# Changing a minibinder against a cyanobacterial RNA-binding protein

The target was an RNA-binding protein from Cyanobacteriota, possibly a single domain of it.

Target sequence: MRYLAEVQKIGTLGSKTQLKLLAYQESEQIWIPVSDEETILSETANKYKAGAFVLVELNKNKQVRQIEQAARPLIGILQSYANLPKKLQRLEEEIALWQQSYSEQKKMLTRRSVALQNREQQLKQQKKDFNHKLEQQREQLDSVWDDLARLRQQLNIDRQKLTQTLQQL

Starting binder sequence: NSGLGGEVFTPATAASIEAGDYSRVIRELRVLLREIRRLKRMLRELLALGVNPEKAAERIRSLTQTEKMFEILLRIFETMQNN

Folding the sequences together gives this model.
């Protein structure tokens, strides 16, 4: 497995060399950053100065099989991302569509909120008008009941007068 | 092609690296990183609004991995420039 690494000199007067692993090649076109600091001691790396960057091939036992200065391989790594600008452009277009959809949904909800508020006010006014009409009808019914009560009273008076008239015969 | 930071992937940049001049690739990587960070901010705003939160989070994770890789490359070229 191929790694991008930094050469570090450790120990007394920099007598020992270790490699700080920075990224590994997962596939021909995919490099993954190393998430944890991982170092490997390597005498093969002794010929490189501290701070040099190298491309290292490690075997299964984490032993260095090949090591080379990273400058030219870095071009290859950069070029493996040549499709990235297109992917970023597609993402930007996707984000713009999401923003537009959200903006239209927000505008629709605002219009519905205003419409509901207006309808609520209309219903309140209709309720007031209806209650007013009901109160007017109640007043008319009360007047009719008063008239009927007066008529009933007059009929009782007339009945008493008739009874008195019949007693004189 | 060379829209949002694509200049770093051109043959001209490769030639400058081969010549030992890292100023071009450093400048172009900074442009690319700025663009990646801008898109991440836009995605975070959408995530905060609840717009496509699963997809937005996925895109942020993918961009973060790519950002970290280019930060490593930028540091390498900056170090090589100062040697």
């Amino acid at each position: 497995m191929r790694y991008l690494a930094e050469v570090q000199k450790i120990g007394t007067l920099g007598s020992k060399t270790q490699l700080k692993l920075l990224a590994y090649q997962e596939s021909e076109q995919i490099w993954i950053p190393v998430s944890d600091e991982e170092t490997i001691l390597s005498e093969t790396a002794n010929k490189y100065k501290a701070g040099a960057f190298v491309l290292v091939e490690l075997n299964k036992n984490k032993q260095v099989r090949q090591i080379e200065q990273a400058a030219r391989p870095l071009i290859g790594i950069l070029q493996s991302y040549a499709n990235l600008p297109k992917k970023l452009q597609r993402l930007e277009e996707e984000i713009a569509l999401w923003q537009q959809s959200y903006s239209e949904q927000k505008k629709m909800l605002t219009r519905r909120s205003v419409a509901l508020q207006n309808r609520e006010q209309q219903l309140k006014q209709q309720k007031k008008d209806f209650n007013h009409k009901l109160e007017q009808q109640r007043e008319q019914l009360d007047s009719v009941w008063d008239d009927l009560a007066r008529l009933r009273q007059q009929l009782n008076i007339d009945r008493q007068k008739l009874t008195q008239t019949l007693q004189q015969l | 092609n060379s829209g949002l930071g694509g200049e770093v992937f051109t043959p001209a940049t490769a030639a400058s690296i081969e010549a030992g001049d890292y100023s071009r690739v450093i400048r172009e990587l900074r442009v690319l990183l700025r663009e990646i960070r801008r898109l991440k901010r836009m995605l975070r705003e959408l995530l905060a609004l609840g717009v496509n939160p699963e997809k937005a989070a996925e895109r942020i994770r993918s961009l973060t991995q790519t950002e970290k890789m280019f930060e490593i490359l930028l540091r390498i070229f900056e170090t090589m420039q100062n040697n």

All structures and effects on binding described here were predicted, not measured.

## Round 1: Met42→Gln

Met42, in the binder's second helix, lay against target Ile95. With glutamine there, predicted affinity was essentially unchanged, and the starting design remained the running best. Gln42 still touched Ile95, suggesting that this contact did not require a strongly hydrophobic side chain.

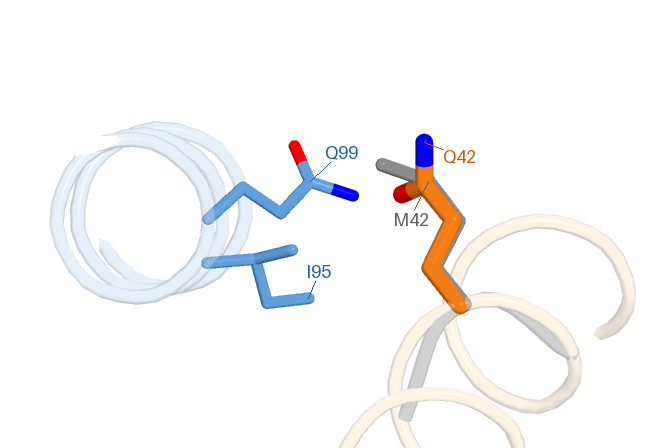
Binder Met42→Gln near target Ile95 and Gln99, with the old side chain in gray, the new one in orange and target residues in blue. Dashes in these pictures mark polar contacts in a single prediction; the discussion ignores those that don't recur across predictions.

## Round 2: Val8→Phe, Phe9→Trp, Ala14→Met, Gln65→Phe

In the binder's opening loop, Val8 touched target Leu78, while Phe9 covered Leu78, Tyr81, Ala82, Leu84 and Pro85. Binder Ala14 and Gln65 only grazed the target. The modelled interface held level, and the changes were dropped. Trp9 hydrogen-bonded to the Tyr81 backbone but left Leu84 and Pro85; Phe8 met Pro85, Met14 reached target Gln79, and Phe65 remained peripheral. The added bulk apparently just redistributed contact.

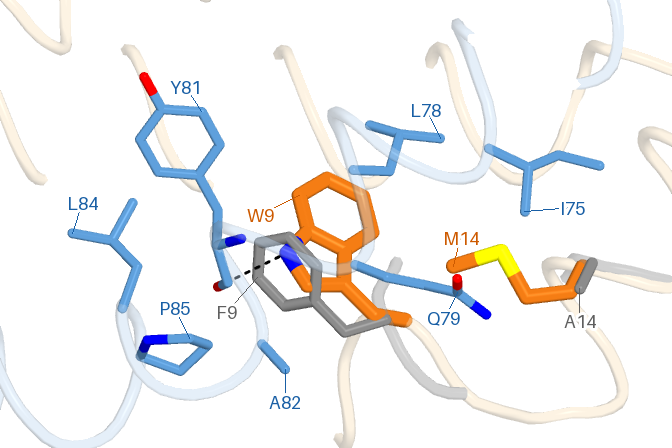
Binder Phe9→Trp and Ala14→Met with target Ile75, Leu78, Gln79, Tyr81, Ala82, Leu84 and Pro85.

## Round 3: Leu32→Phe

Binder Leu32, in the second helix, rested on target Leu84. The change was predicted to strengthen binding, giving a new running best. Phe32 retained Leu84 and extended to target Pro85 and Leu88. Its broad ring probably covered this nonpolar patch more fully, although binder Phe9 gave up some neighbouring contact.

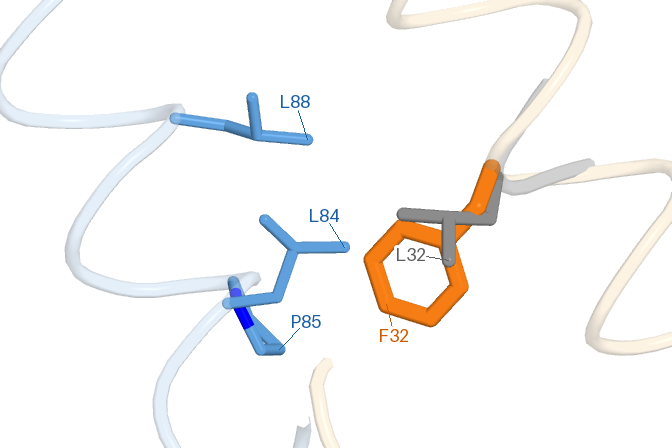
Binder Leu32→Phe with target Leu84, Pro85 and Leu88.

## Round 4: Phe32→Leu, Met42→Lys, Gln65→Ile, Phe70→Leu

Binder Phe32 covered target Leu84, Pro85 and Leu88, and Met42 touched Ile95. In the binder's third helix, Gln65 met target Ile32, and Phe70 lay on Tyr81 and Leu84. Predicted affinity scarcely moved, so none of the changes was kept. Leu32 lost Leu88, Leu70 lost Leu84, and Ile65 made only glancing contact. Lys42 formed a salt bridge with target Glu92, possibly offsetting the reduced packing.

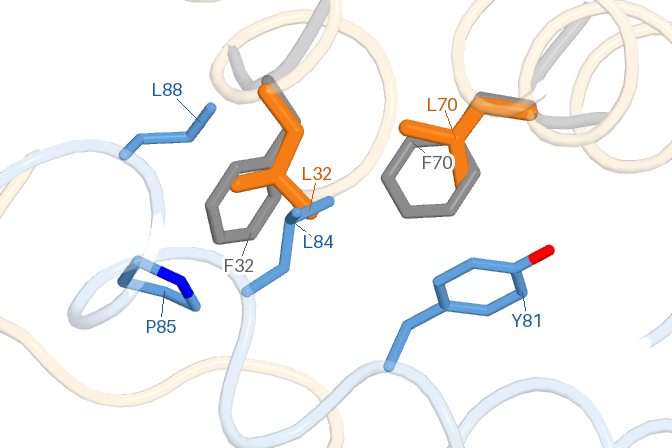
Binder Phe32→Leu and Phe70→Leu with target Tyr81, Leu84, Pro85 and Leu88.

## Round 5: Phe32→Leu, Met42→Ile, Leu49→Ala, Phe70→Leu

The same binder phenylalanines were removed from the patch around target Leu84, together with Met42, on target Ile95, and Leu49, on target Tyr102. The modelled interface was no better or worse, and the running best stood. Both new leucines again covered less, while Ile42 and Ala49 hardly reached the target. The contacts did not explain this tolerance, which cautioned against treating a ring at position 32 as essential.

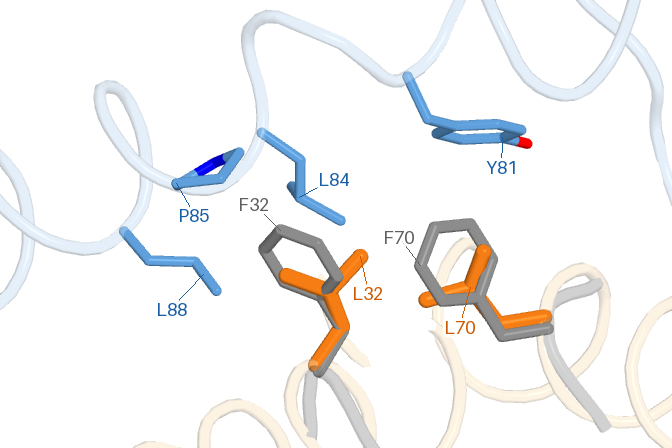
Binder Phe32→Leu and Phe70→Leu beside target Tyr81, Leu84, Pro85 and Leu88.

## Round 6: Ala14→Val

Ala14, in the binder's first helix, touched target Ile75 in the running best. Valine left predicted affinity about where it was and was not adopted. It met the same isoleucine, so its extra methyl groups seemed to add little useful packing.

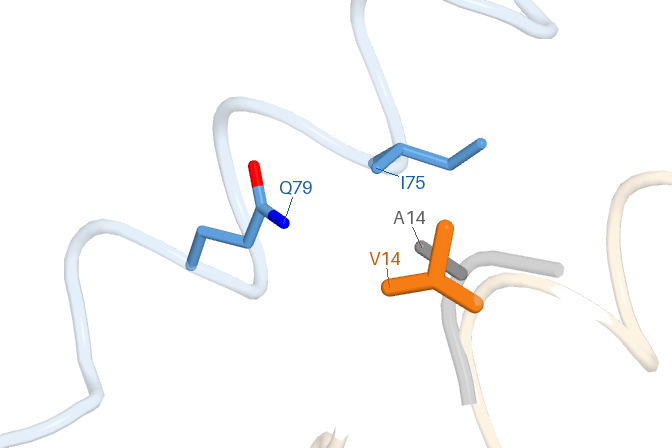
Binder Ala14→Val with target Ile75 and Gln79.

## Round 7: Phe32→Trp, Met42→Lys, Leu43→Val, Leu73→Phe

Binder Phe32 lay across target Leu84, Pro85 and Leu88; Met42 and Leu43 shared Ile95; and Leu73, in the third helix, touched Ile77. Predicted affinity rose, and the running best took on all four changes.

Phe73 spread over target Leu74, Ile77, Leu78 and Tyr81, a hydrophobic surface well suited to an aromatic ring. Trp32 held Pro85 and Leu88, Val43 kept Ile95, and Lys42 paired with Glu92 while also lying against Ile95. Fuller packing and the added salt bridge were plausible contributors, but no single change could be credited.

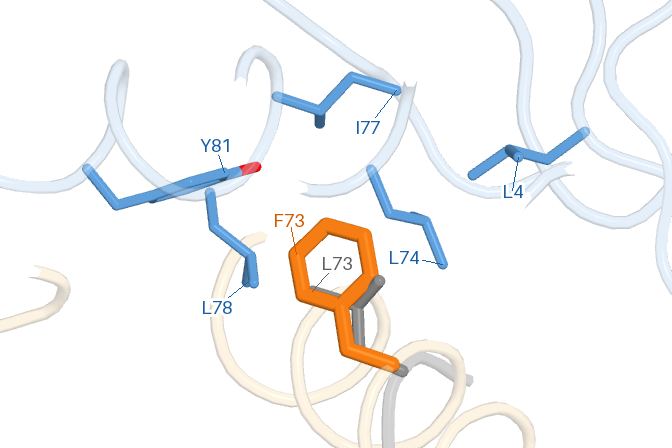
Binder Leu73→Phe with target Leu4, Leu74, Ile77, Leu78 and Tyr81.

## Round 8: Gly3→Trp, Val25→Leu, Leu49→Ile, Phe77→Lys

Binder Gly3 had no stable partner, Val25 brushed target Leu78, Leu49 met Tyr102, and Phe77 lay on Leu74 and Leu78. The modelled interface deteriorated sharply, and the set was discarded.

Trp3 reached target Pro85, Leu88 and Gln89, Leu25 settled on Leu78, and Ile49 kept Tyr102. Lys77, however, made no lasting contact, and binder Glu18 lost its salt bridge with target Arg72. Replacing a ring with a charge beside the target's leucines was the likeliest cause, though it was not tested alone.

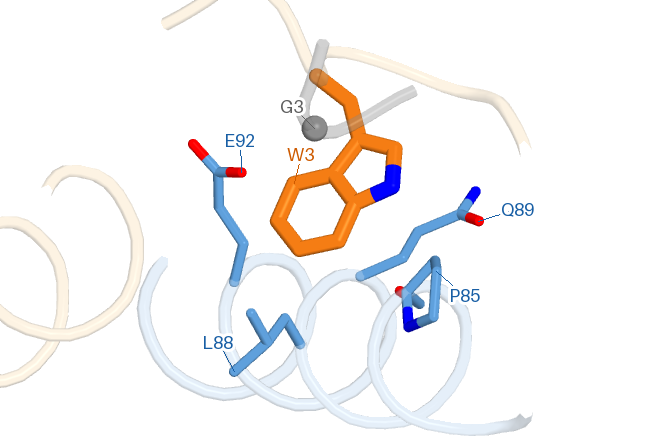
Binder Gly3→Trp with target Pro85, Leu88, Gln89 and Glu92.

## Round 9: Phe70→Arg

Binder Phe70 sat against target Tyr81 and Leu84. This single change was predicted to weaken binding greatly and was rejected. Arg70 kept Leu84 but lost Tyr81, as did binder Phe9 and Thr66. Since leucine had been tolerated here in rounds 4 and 5, the problem was probably a charge in a hydrophobic cluster, more than the missing ring.

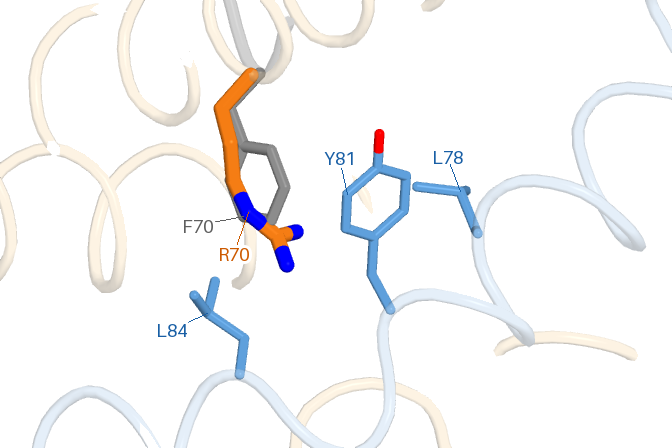
Binder Phe70→Arg with target Leu78, Tyr81 and Leu84.

## Round 10: Asn52→Met

Asn52, in the loop between the binder's second and third helices, touched target Trp98. No appreciable difference in predicted affinity followed, and asparagine stayed. Methionine touched the same ring and nothing new, suggesting little reward for hydrophobicity at this loop position.

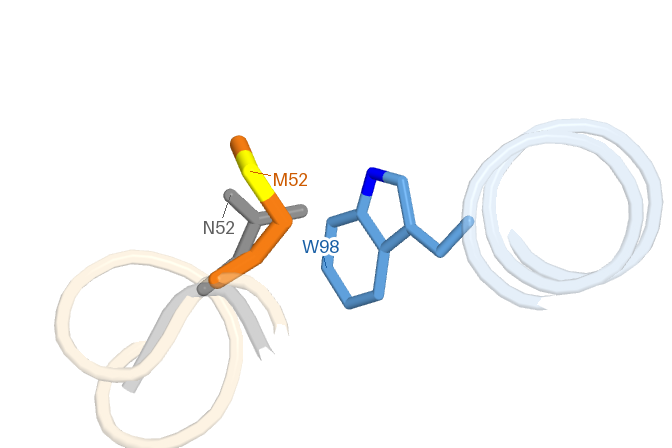
Binder Asn52→Met with target Trp98.

## Round 11: Ala14→Phe, Leu46→Ile, Phe73→Ala, Ile76→Val

Binder Ala14 skimmed target Ile75 and Gln79, and Leu46 touched Ile95, Trp98 and Gln99. Binder Phe73 spanned target Leu74, Ile77, Leu78 and Tyr81, while Ile76 met Phe53 and Leu74. Predicted affinity fell steeply, leaving the running best in place.

Phe14 gained packing on Ile75, Leu78 and Gln79, and Val76 kept its partners, but Ile46 lost Ile95 and Ala73 was almost out of reach of the target. A gap left by the ring at 73 probably mattered most, although the other changes may have contributed.

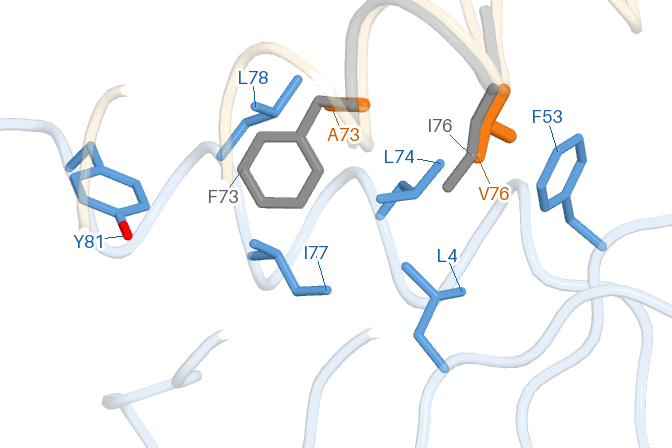
Binder Phe73→Ala and Ile76→Val with target Leu4, Phe53, Leu74, Ile77, Leu78 and Tyr81.

## Round 12: Leu39→Arg

Leu39, in the binder's second helix, contacted target Leu88, Leu91 and Glu92. The modelled interface was about as good with arginine, which was not retained. Arg39 kept both leucines and formed a salt bridge with Glu92. Unlike Arg70, it had an acidic partner, which may explain why its charge was tolerated.

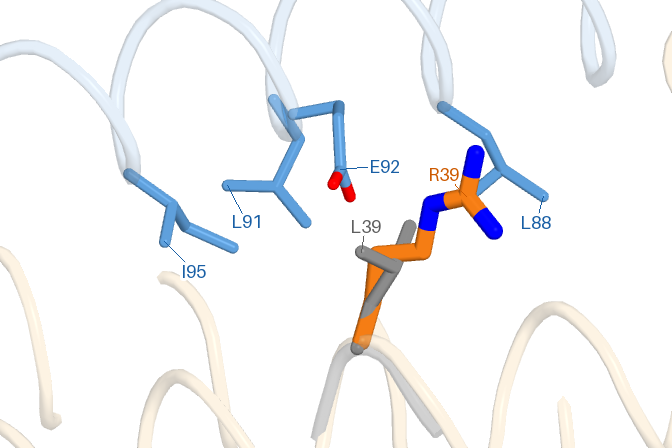
Binder Leu39→Arg with target Leu88, Leu91, Glu92 and Ile95.

## Round 13: Ile36→Asn, Leu46→Trp, Arg75→Pro, Ile76→Lys

Binder Ile36 grazed target Leu84 and Leu88, and Leu46 lay on Ile95, Trp98 and Gln99. Binder Arg75 paired with target Glu6 and touched Phe53, while Ile76 met Phe53 and Leu74. Together the changes were predicted to weaken binding severely, and none was kept.

Asn36 stayed marginal and Trp46 added target Tyr102. Pro75 lost the arginine's contacts, and Lys76 left Leu74, hydrogen-bonding to the backbone of target Gly51. Proline lacks the amide hydrogen that a helix needs, so strain in the third helix may have compounded these losses.

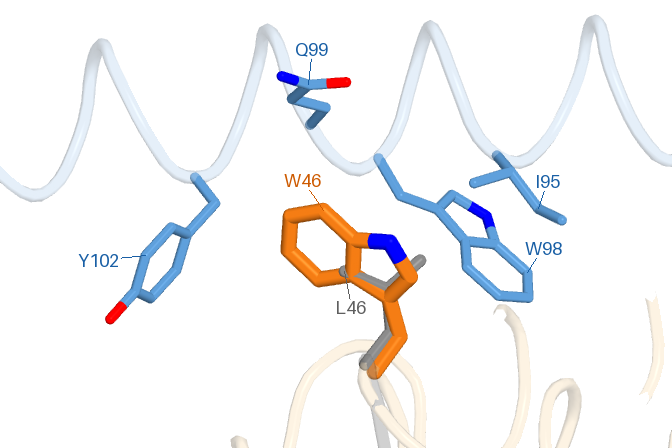
Binder Leu46→Trp with target Ile95, Trp98, Gln99 and Tyr102.

## Round 14: Leu39→Met

Binder Leu39, against target Leu88, Leu91 and Glu92, was changed again. Predicted affinity held steady, and leucine remained. Met39 kept Leu91 and Glu92 but not Leu88. Together with round 12, this suggested that several side chains with a long nonpolar stretch could serve here.

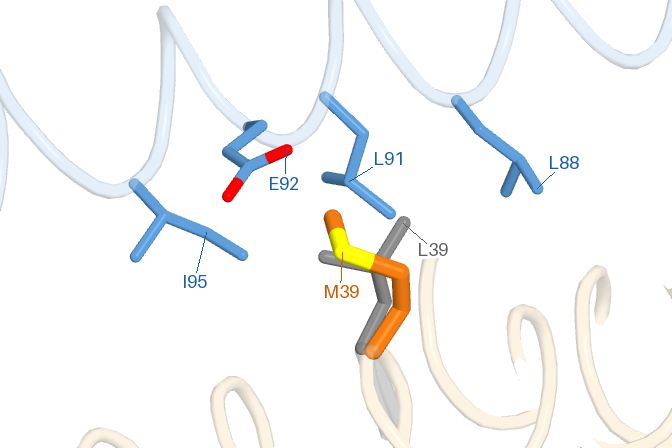
Binder Leu39→Met with target Leu88, Leu91, Glu92 and Ile95.

## Round 15: Glu18→Lys, Arg38→Met, Leu49→Lys, Thr79→Ser

Binder Glu18 and Arg38 formed salt bridges with target Arg72 and Glu92, respectively; Leu49 touched Tyr102 and Thr79 touched Phe53. The modelled interface neither improved nor deteriorated noticeably, and the running best stood. Both bridges vanished, as did that of binder Lys42, while Lys49 and Ser79 kept their partners. These charge pairs apparently contributed little, perhaps because water competed for them.

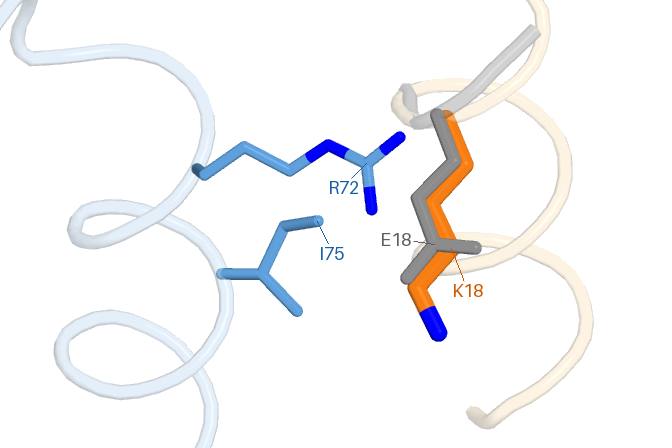
Binder Glu18→Lys with target Arg72 and Ile75.

## Round 16: Leu4→Gln, Arg38→Asn, Leu63→Ile, Met80→Lys

Binder Leu4 touched target Gln89, Arg38 paired with Glu92, Leu63 met Leu91, and Met80 met Ala71. Predicted affinity came out much the same, and the changes were set aside.

The binder shifted on the target. Gln4 and Asn38 had no stable partners, Ile63 moved to target Leu84 and Leu88, and Lys80 paired with Glu6, touched Phe53 and hydrogen-bonded to the Gly51 backbone. Gains may have balanced losses, but the shift obscured individual effects.

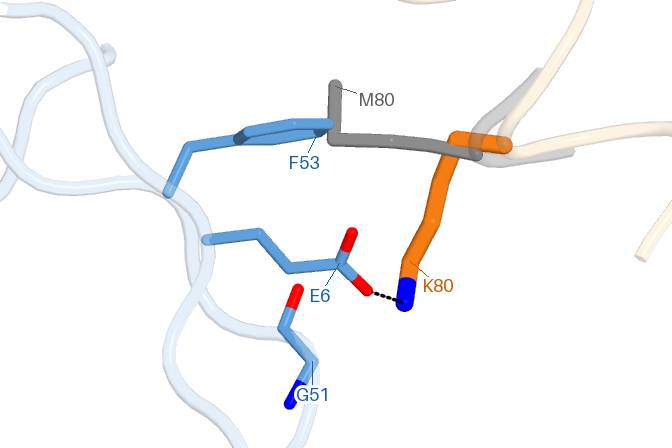
Binder Met80→Lys with target Glu6, Gly51 and Phe53, the old binder overlaid on the new pose.

## The final design and what the target favors

The best design came from round 7 and differed from the start by Leu32→Trp, Met42→Lys, Leu43→Val and Leu73→Phe. Its predicted affinity was higher, and its interface was modelled with confidence.

Final binder sequence: NSGLGGEVFTPATAASIEAGDYSRVIRELRVWLREIRRLKRKVRELLALGVNPEKAAERIRSLTQTEKMFEIFLRIFETMQNN

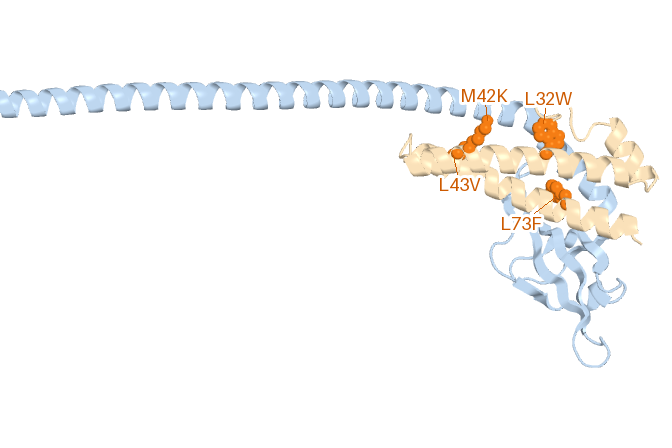
The final complex, with the target in pale blue, the binder in pale orange and side chains differing from the start as orange spheres.

The predictions favored hydrophobic coverage of the target's helical surface from Leu74 to Leu88. On the binder, that meant phenylalanine at 73 and 77 over target Leu74 and Leu78, phenylalanine or leucine at 70 against Tyr81, and preferably an aromatic ring at 32 over Pro85 and Leu88. The evidence for 32 and 70 included single changes; that for 73 and 77 came only from combinations.

Binder Leu46 and Ile76 extended the nonpolar contact to target Trp98 and Phe53, respectively, and were changed only in combinations that fared poorly. Positions 39, 42, 49 and 52 accepted varied side chains. Positive charge suited the neighbourhood of target Glu92, although salt bridges there appeared dispensable.

The predictions argued most directly against a charge at binder position 70 and, less certainly, against lysine at 76 or 77, alanine at 73 and proline within the third helix. In the rounds that tried it, extra bulk elsewhere did not make up for disrupting this hydrophobic centre.